Side-chain requirements of a minibinder against a Chloroflexota diphosphokinase

An arginine projects from a helix beside a leucine and a proline, placing a positive charge next to a small hydrophobic patch. With a neighbouring strand, it marks the site on 2-amino-4-hydroxy-6-hydroxymethyldihydropteridine diphosphokinase from Chloroflexota that is addressed here by a 64-residue minibinder. All structures and all effects of substitutions are inferred from prediction, not measured.

Target sequence: MDQSVEITLALGTNIGNKLQNLLSCLECINEQIGPIHKMSSIYQTEPWGNPNQDQFYNMVISGGTHLSPLALLRSLKNIETDLGRVTTEERYQPRIIDIDIIYYGNASINLSEPDLTIPHPFLQDREFVLIPLKEIQPLKLHPLLKYLPSELLNLLGEHPQTDIIMSSSGLINLQNS

Starting binder: MKEKYFELTRDKALALIEILLMKYPQTVEFVNIQEQENEKGEDEILVHFLLKDGSEILYRIIIR

In silico complex, binder last:
Amino acid sequence: MDQSVEITLALGTNIGNKLQNLLSCLECINEQIGPIHKMSSIYQTEPWGNPNQDQFYNMVISGGTHLSPLALLRSLKNIETDLGRVTTEERYQPRIIDIDIIYYGNASINLSEPDLTIPHPFLQDREFVLIPLKEIQPLKLHPLLKYLPSELLNLLGEHPQTDIIMSSSGLINLQNS
Amino acid sequence: MKEKYFELTRDKALALIEILLMKYPQTVEFVNIQEQENEKGEDEILVHFLLKDGSEILYRIIIR
């Protein structure tokens, strides 16, 4: 019997070689978390009226895992740390990649130590999560709110324009080259 | 609804939760895990399973 659970992860990066950061993250997830089933396109959201801010590349993926929610959290934090490391002498180390757990099956989890909230507590407020989520899981109901991604986007209302930087098919071609 | 009661350290409570989540992944329609404080001021974690056959299981874990 397959005991794999379907998870949904949001990835974001705004520092360095953003495309390479995402590709490296996808490799780590495939190796350490489980098989990736779907990848959204990579999106870029305009900064809120400040064109001089670094723009984020964002994407959402789904995949399977045999990890428990707590083991998943630990493994994702390790990936963030490993990908975000700079030379050992830096006093503060900005995170190169952010990995958020959006869904873990239909689970609802709220733990304070370690800090773990699933579904992600702010996903319904983030067009840069909802837009790519709609692309790959248009029929996935939020376990608590009972809305589809399109319905959550409608409730969010107006949002900044979001441009596709690279389609999911383009990502697959890069990984195969 | 089946209810089960435990008094555990946080580390043992988290270990139990991991076991329970792996025990029921294929038969669960919904799982809710909620950390809260009870009426006596004790920290507790409630793990509530709704299984696909409609039955429910509640684990109440007092953190000591």

Initially, the binder's helix lies against target S68, P69, L70 and R74, while its second strand pairs with the target backbone at S108 and N110. Each step alters the baseline, the best design so far, which is replaced only when computed binding goes up.

1. E29D shortens a strand residue that grazes target N106, and I45S replaces one resting against target L111. Computed binding goes down. The variant cannot be placed reliably; lost hydrophobic contact at position 45 is a plausible cause, though not an isolated one.

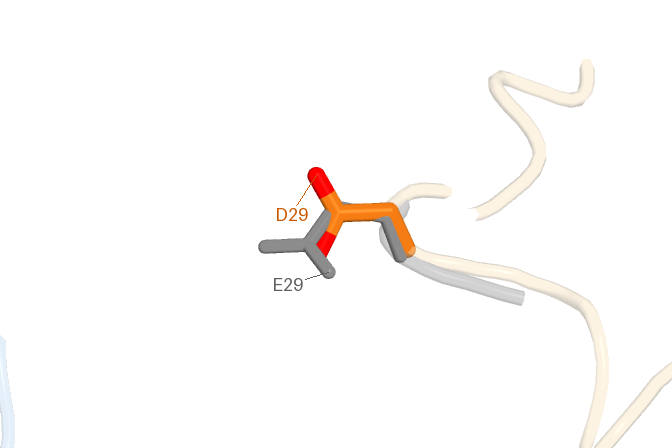
E29D, with the old side chain gray and the new orange; target residues, blue in other close-ups, are too distant to appear. Here and below, any dashes link polar atoms that lie close in one sampled model; some don't hold up in repeat predictions, and the text doesn't count them.

2. E29Q alters the same residue near target N106, while N32L replaces a hydrogen-bond partner of target S108. Computed binding holds level, and the baseline stands. Leucine still touches S108, suggesting that this side-chain hydrogen bond is dispensable.

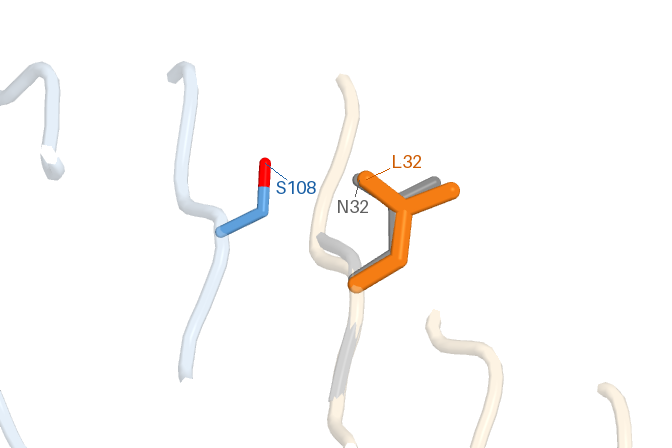
N32L beside target S108.

3. In the helix, E18D shortens a residue that touches target S68 and forms a salt bridge with R74, and L21V trims one lying against target P69. Computed binding goes up, and both are retained. D18 lacks the bridge but hydrogen-bonds to target S68 and meets L70, while V21 still reaches P69. The shorter pair may seat the helix better.

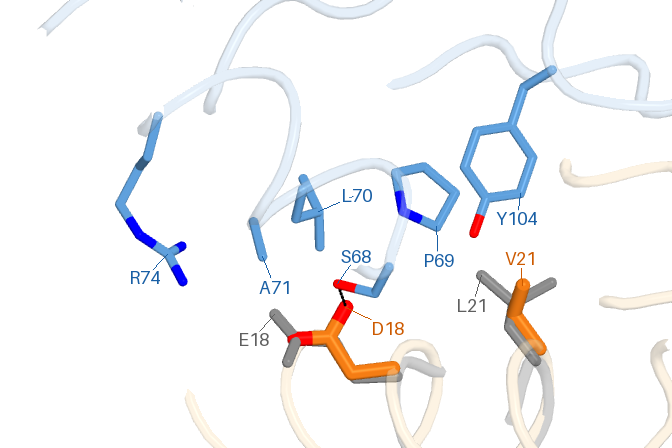
E18D and L21V facing target S68, P69, L70 and R74.

4. R10T replaces an arginine that is hydrogen-bonded and salt-bridged to target E113, D18E lengthens the partner of target S68 and L70, and F30Y modifies a ring against target S108. Computed binding goes down sharply. T10 has no persistent contact, E18 adds a bridge to target R74, and Y30 shifts to target N106. Losing the hold on E113 is a likely contributor.

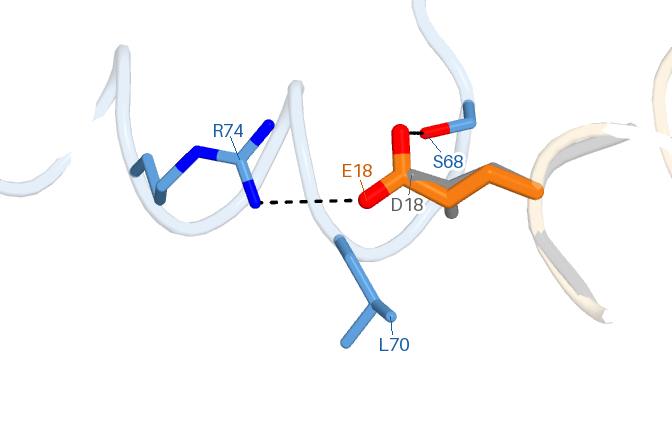
D18E with target S68, L70 and R74.

5. L14V and D18T change two helix residues touching target L70, the second also hydrogen-bonded to target S68. Computed binding goes far down. No dependable arrangement emerges to explain this, although β-branched side chains generally suit helices poorly.

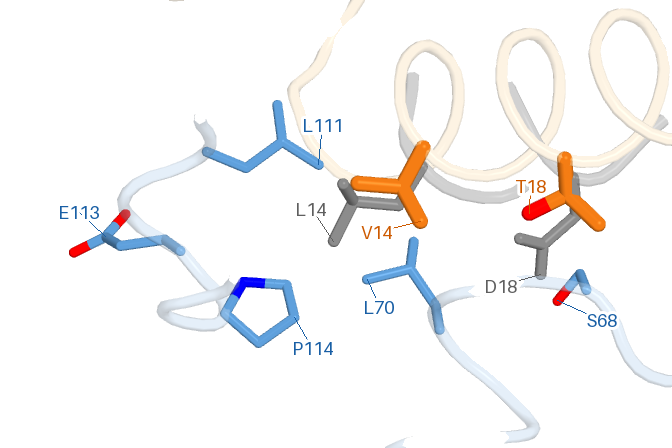
L14V and D18T near target S68, L70 and P114.

6. I33H and E35K fall in the paired strand, where I33 contacts target I109 and L111, and E35 touches target L111 and hydrogen-bonds to S112. Computed binding goes down steeply, and the binder's placement becomes uncertain. Histidine may be too polar for this patch, or lysine unable to replace glutamate as a hydrogen-bond acceptor.

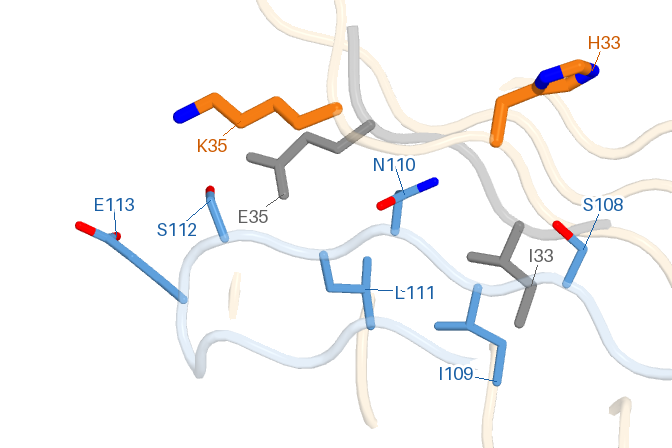
I33H and E35K, overlaid on the earlier pose, along target S108 to E113.

7. F6Y changes a residue without lasting target contact, P25R a loop residue against target Q3, and N32S a hydrogen-bond partner of target S108. Computed binding goes up greatly, and all three enter the baseline. R25 hydrogen-bonds to the side chain and backbone of target Q3 and reaches V5. S32 only skims S108, but binder Q34 now bonds to it, and binder E29 to target N106. Arginine's reach and donor groups probably contribute.

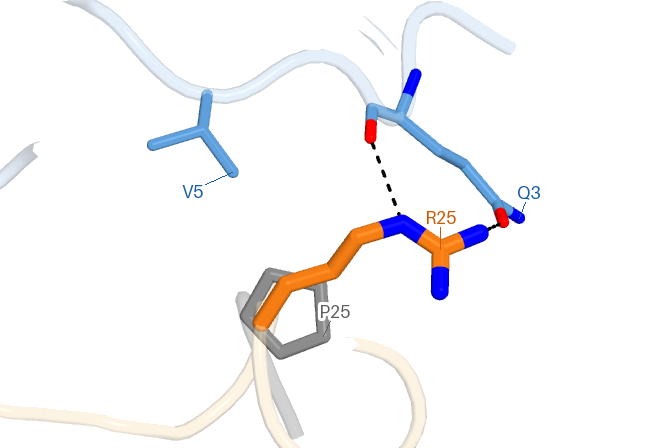
P25R with target Q3 and V5.

8. D18E extends the residue beside target S68 and L70, while Q26E charges a loop residue brushing target D2, Q3 and S4. Computed binding goes down. E18 keeps the same partners and E26 gains a hydrogen bond to target Q3, so the contacts do not explain the decline.

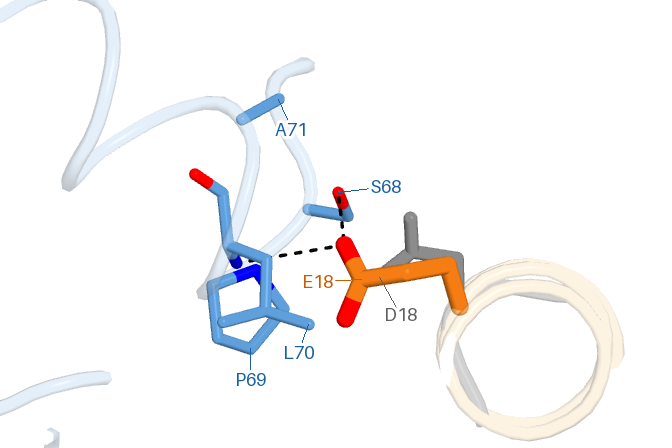
D18E beside target S68, P69, L70 and A71.

9. R25P replaces the arginine engaging target Q3 and V5, and D53S changes a loop residue with no regular partner. The pair sends computed binding down. Proline touches Q3 but loses the hydrogen bonds and the V5 contact, which supports a role for arginine in step 7.

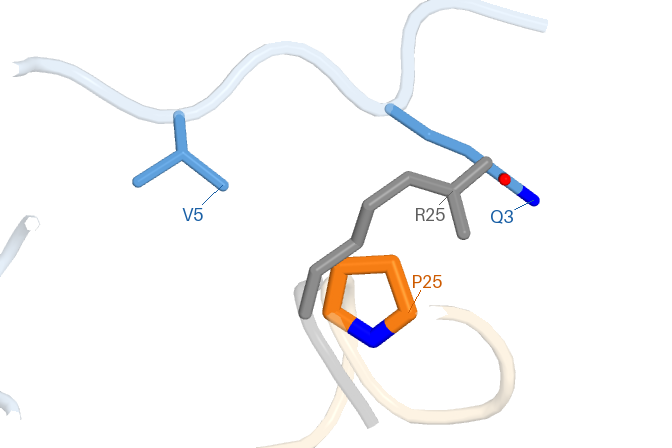
R25P with target Q3 and V5.

10. V31N replaces a residue that contacts target A107 and pairs with the S108 backbone, while S32N changes one that skims target S108. Here computed binding goes down. N31 preserves those contacts and N32 hydrogen-bonds to S108, but binder Q34 loses its bond to that backbone. This loss, or a polar amide against the target alanine, may be responsible.

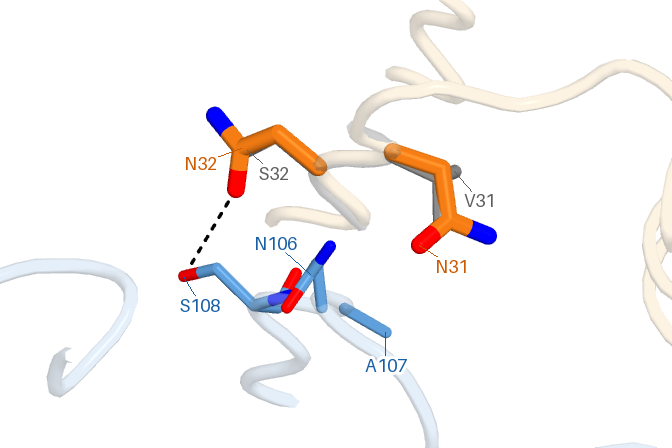
V31N and S32N opposite target N106, A107 and S108.

11. M22W enlarges a helix residue touching target S68, and I33L reshapes the one against target I109 and L111. Computed binding goes down markedly. W22 scarcely reaches target H66; L33 keeps the strand pairing but loses L111, and binder R25 and E29 also shed contacts. Either tryptophan's bulk or leucine's different branching could disturb the fit.

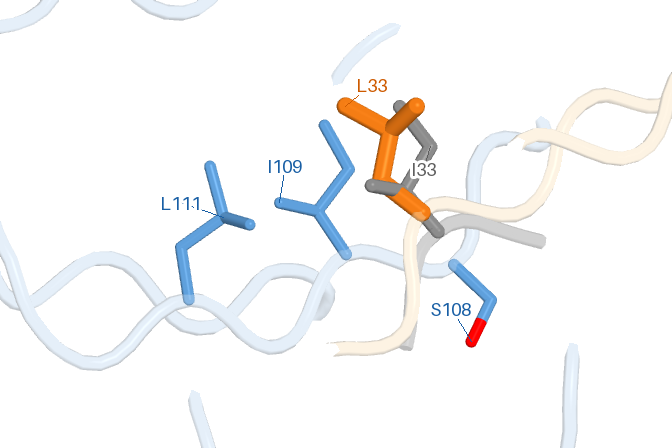
I33L against target S108, I109 and L111.

12. E29Q changes a residue with a backbone hydrogen bond to target N106, and Q34E one bonded to target S108 and N110. Computed binding is essentially unchanged, so neither is kept. Q29 and E34 stay near N106 and N110 without those bonds, and the bridge from binder R10 to target E113 and the backbone pairing of binder E35 also lapse. Some polar contacts therefore seem expendable.

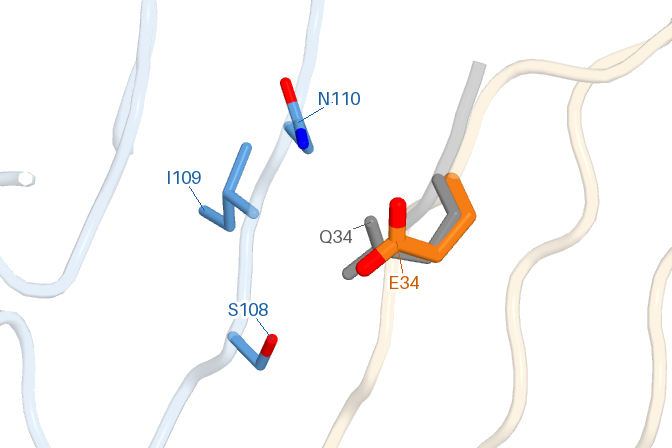
Q34E beside target S108, I109 and N110.

13. V28A trims a strand residue lacking sustained target contact, and F30L replaces a ring lying against target S108 and L144. Computed binding goes up, and both are carried forward. L30 settles against target Y104 and A107, while binder D18 gains a salt bridge to target R74 and R25 bonds to the backbone of target H66. Smaller side chains may permit a better seating.

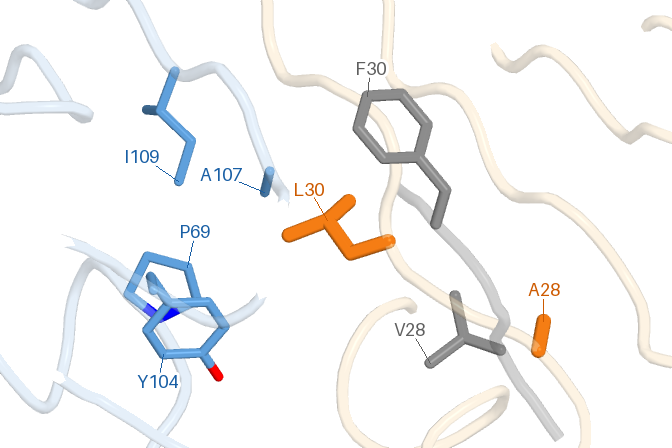
F30L and V28A, with the old binder overlaid on the new pose, near target P69, Y104, A107 and I109.

14. L14F enlarges a residue against target L70 and P114, D18Y replaces the partner of target S68, L70 and R74, and Q34N shortens one now grazing target N110. Computed binding goes down a long way. F14 meets target L70 and L111, and N34 bonds to N110, but Y18 merely touches S68. Losing aspartate's hydrogen bond and salt bridge may outweigh the gains.

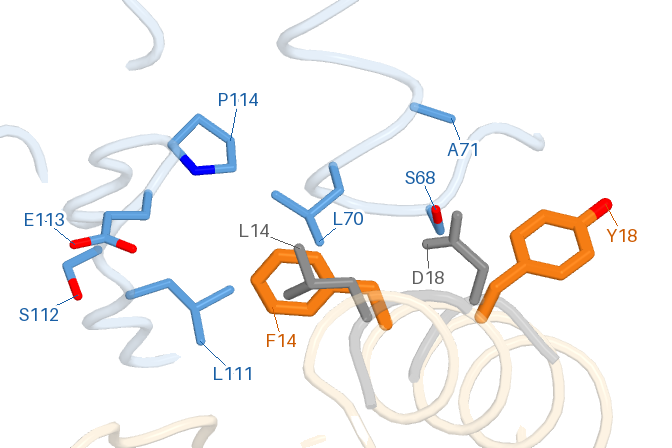
L14F and D18Y near target S68, L70, L111 and P114.

15. D18S exchanges that same partner of target S68, L70 and R74, while K52A alters a loop residue with no stable contact. Computed binding goes down substantially. Serine retains only the S68 hydrogen bond and A52 remains unengaged, suggesting that aspartate's charge and its contact with L70 matter.

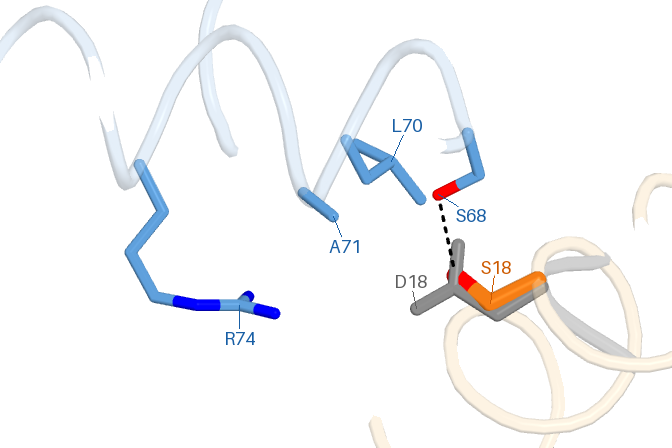
D18S with target S68, L70 and R74.

16. I17V shortens a residue against target L70, M22E charges one glancing off target H66, and D43K reverses a charge without a regular target partner. Computed binding stays about the same, and the baseline is kept. V17 still meets L70, E22 remains marginal and K43 finds no partner, which probably explains the tolerance.

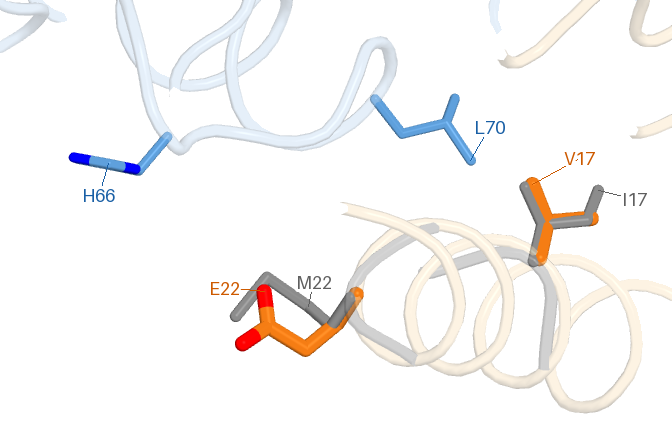
I17V and M22E near target H66 and L70.

17. D18G removes the side chain engaging target S68, L70 and R74, and L30K replaces the one against target Y104 and A107. Together they take computed binding far down. G18 hardly meets S68, and K30 lies near target K146. Lost contacts, a more flexible helix and repulsion between lysines could all contribute.

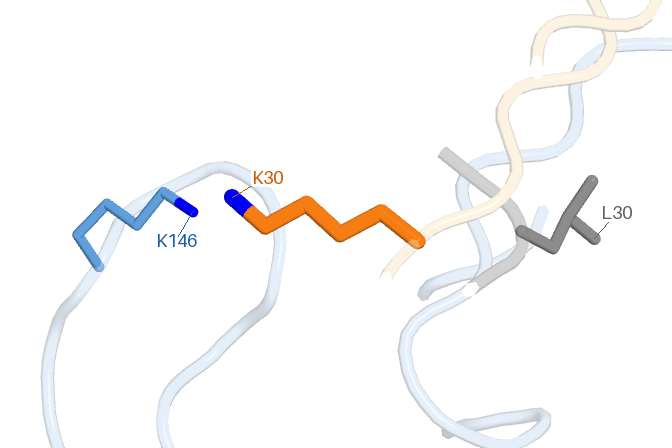
L30K near target K146, with the old binder overlaid on the new pose.

The best design is that of step 13, carrying F6Y, E18D, L21V, P25R, V28A, F30L and N32S. Its interface is confidently predicted, and its computed binding is far above that of the start.

Final binder: MKEKYYELTRDKALALIDILVMKYRQTAELVSIQEQENEKGEDEILVHFLLKDGSEILYRIIIR

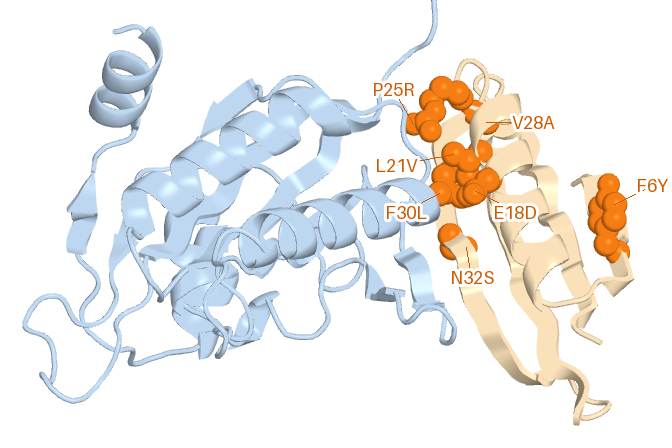
The final complex, with the target pale blue, the binder pale orange and side chains that differ from the start as orange spheres.

The predictions favor a binder that holds both the helix and the strand of this site. On the binder's helix, they favor aspartate at 18 for target S68 and R74, aliphatic residues at 14, 17 and 21 over target P69 and L70, and arginine at 10 toward target E113. Arginine also suits loop position 25, where it finally hydrogen-bonds to target Y104 and the backbone of H66 and L67.

Binder positions 31, 33 and 35 pair with the target strand, with V31, I33 and E35 preferred among those tried. Binder L30 covers target Y104 and A107, and I45 meets target L111. Position 29 tolerates glutamine, and the side-chain hydrogen bond at 32 appears unnecessary. Although no substitution is tested alone, the predictions argue against replacing D18, adding bulky aromatics to the helix face, making the hydrophobic strand contacts polar, or placing a positive charge near target K146.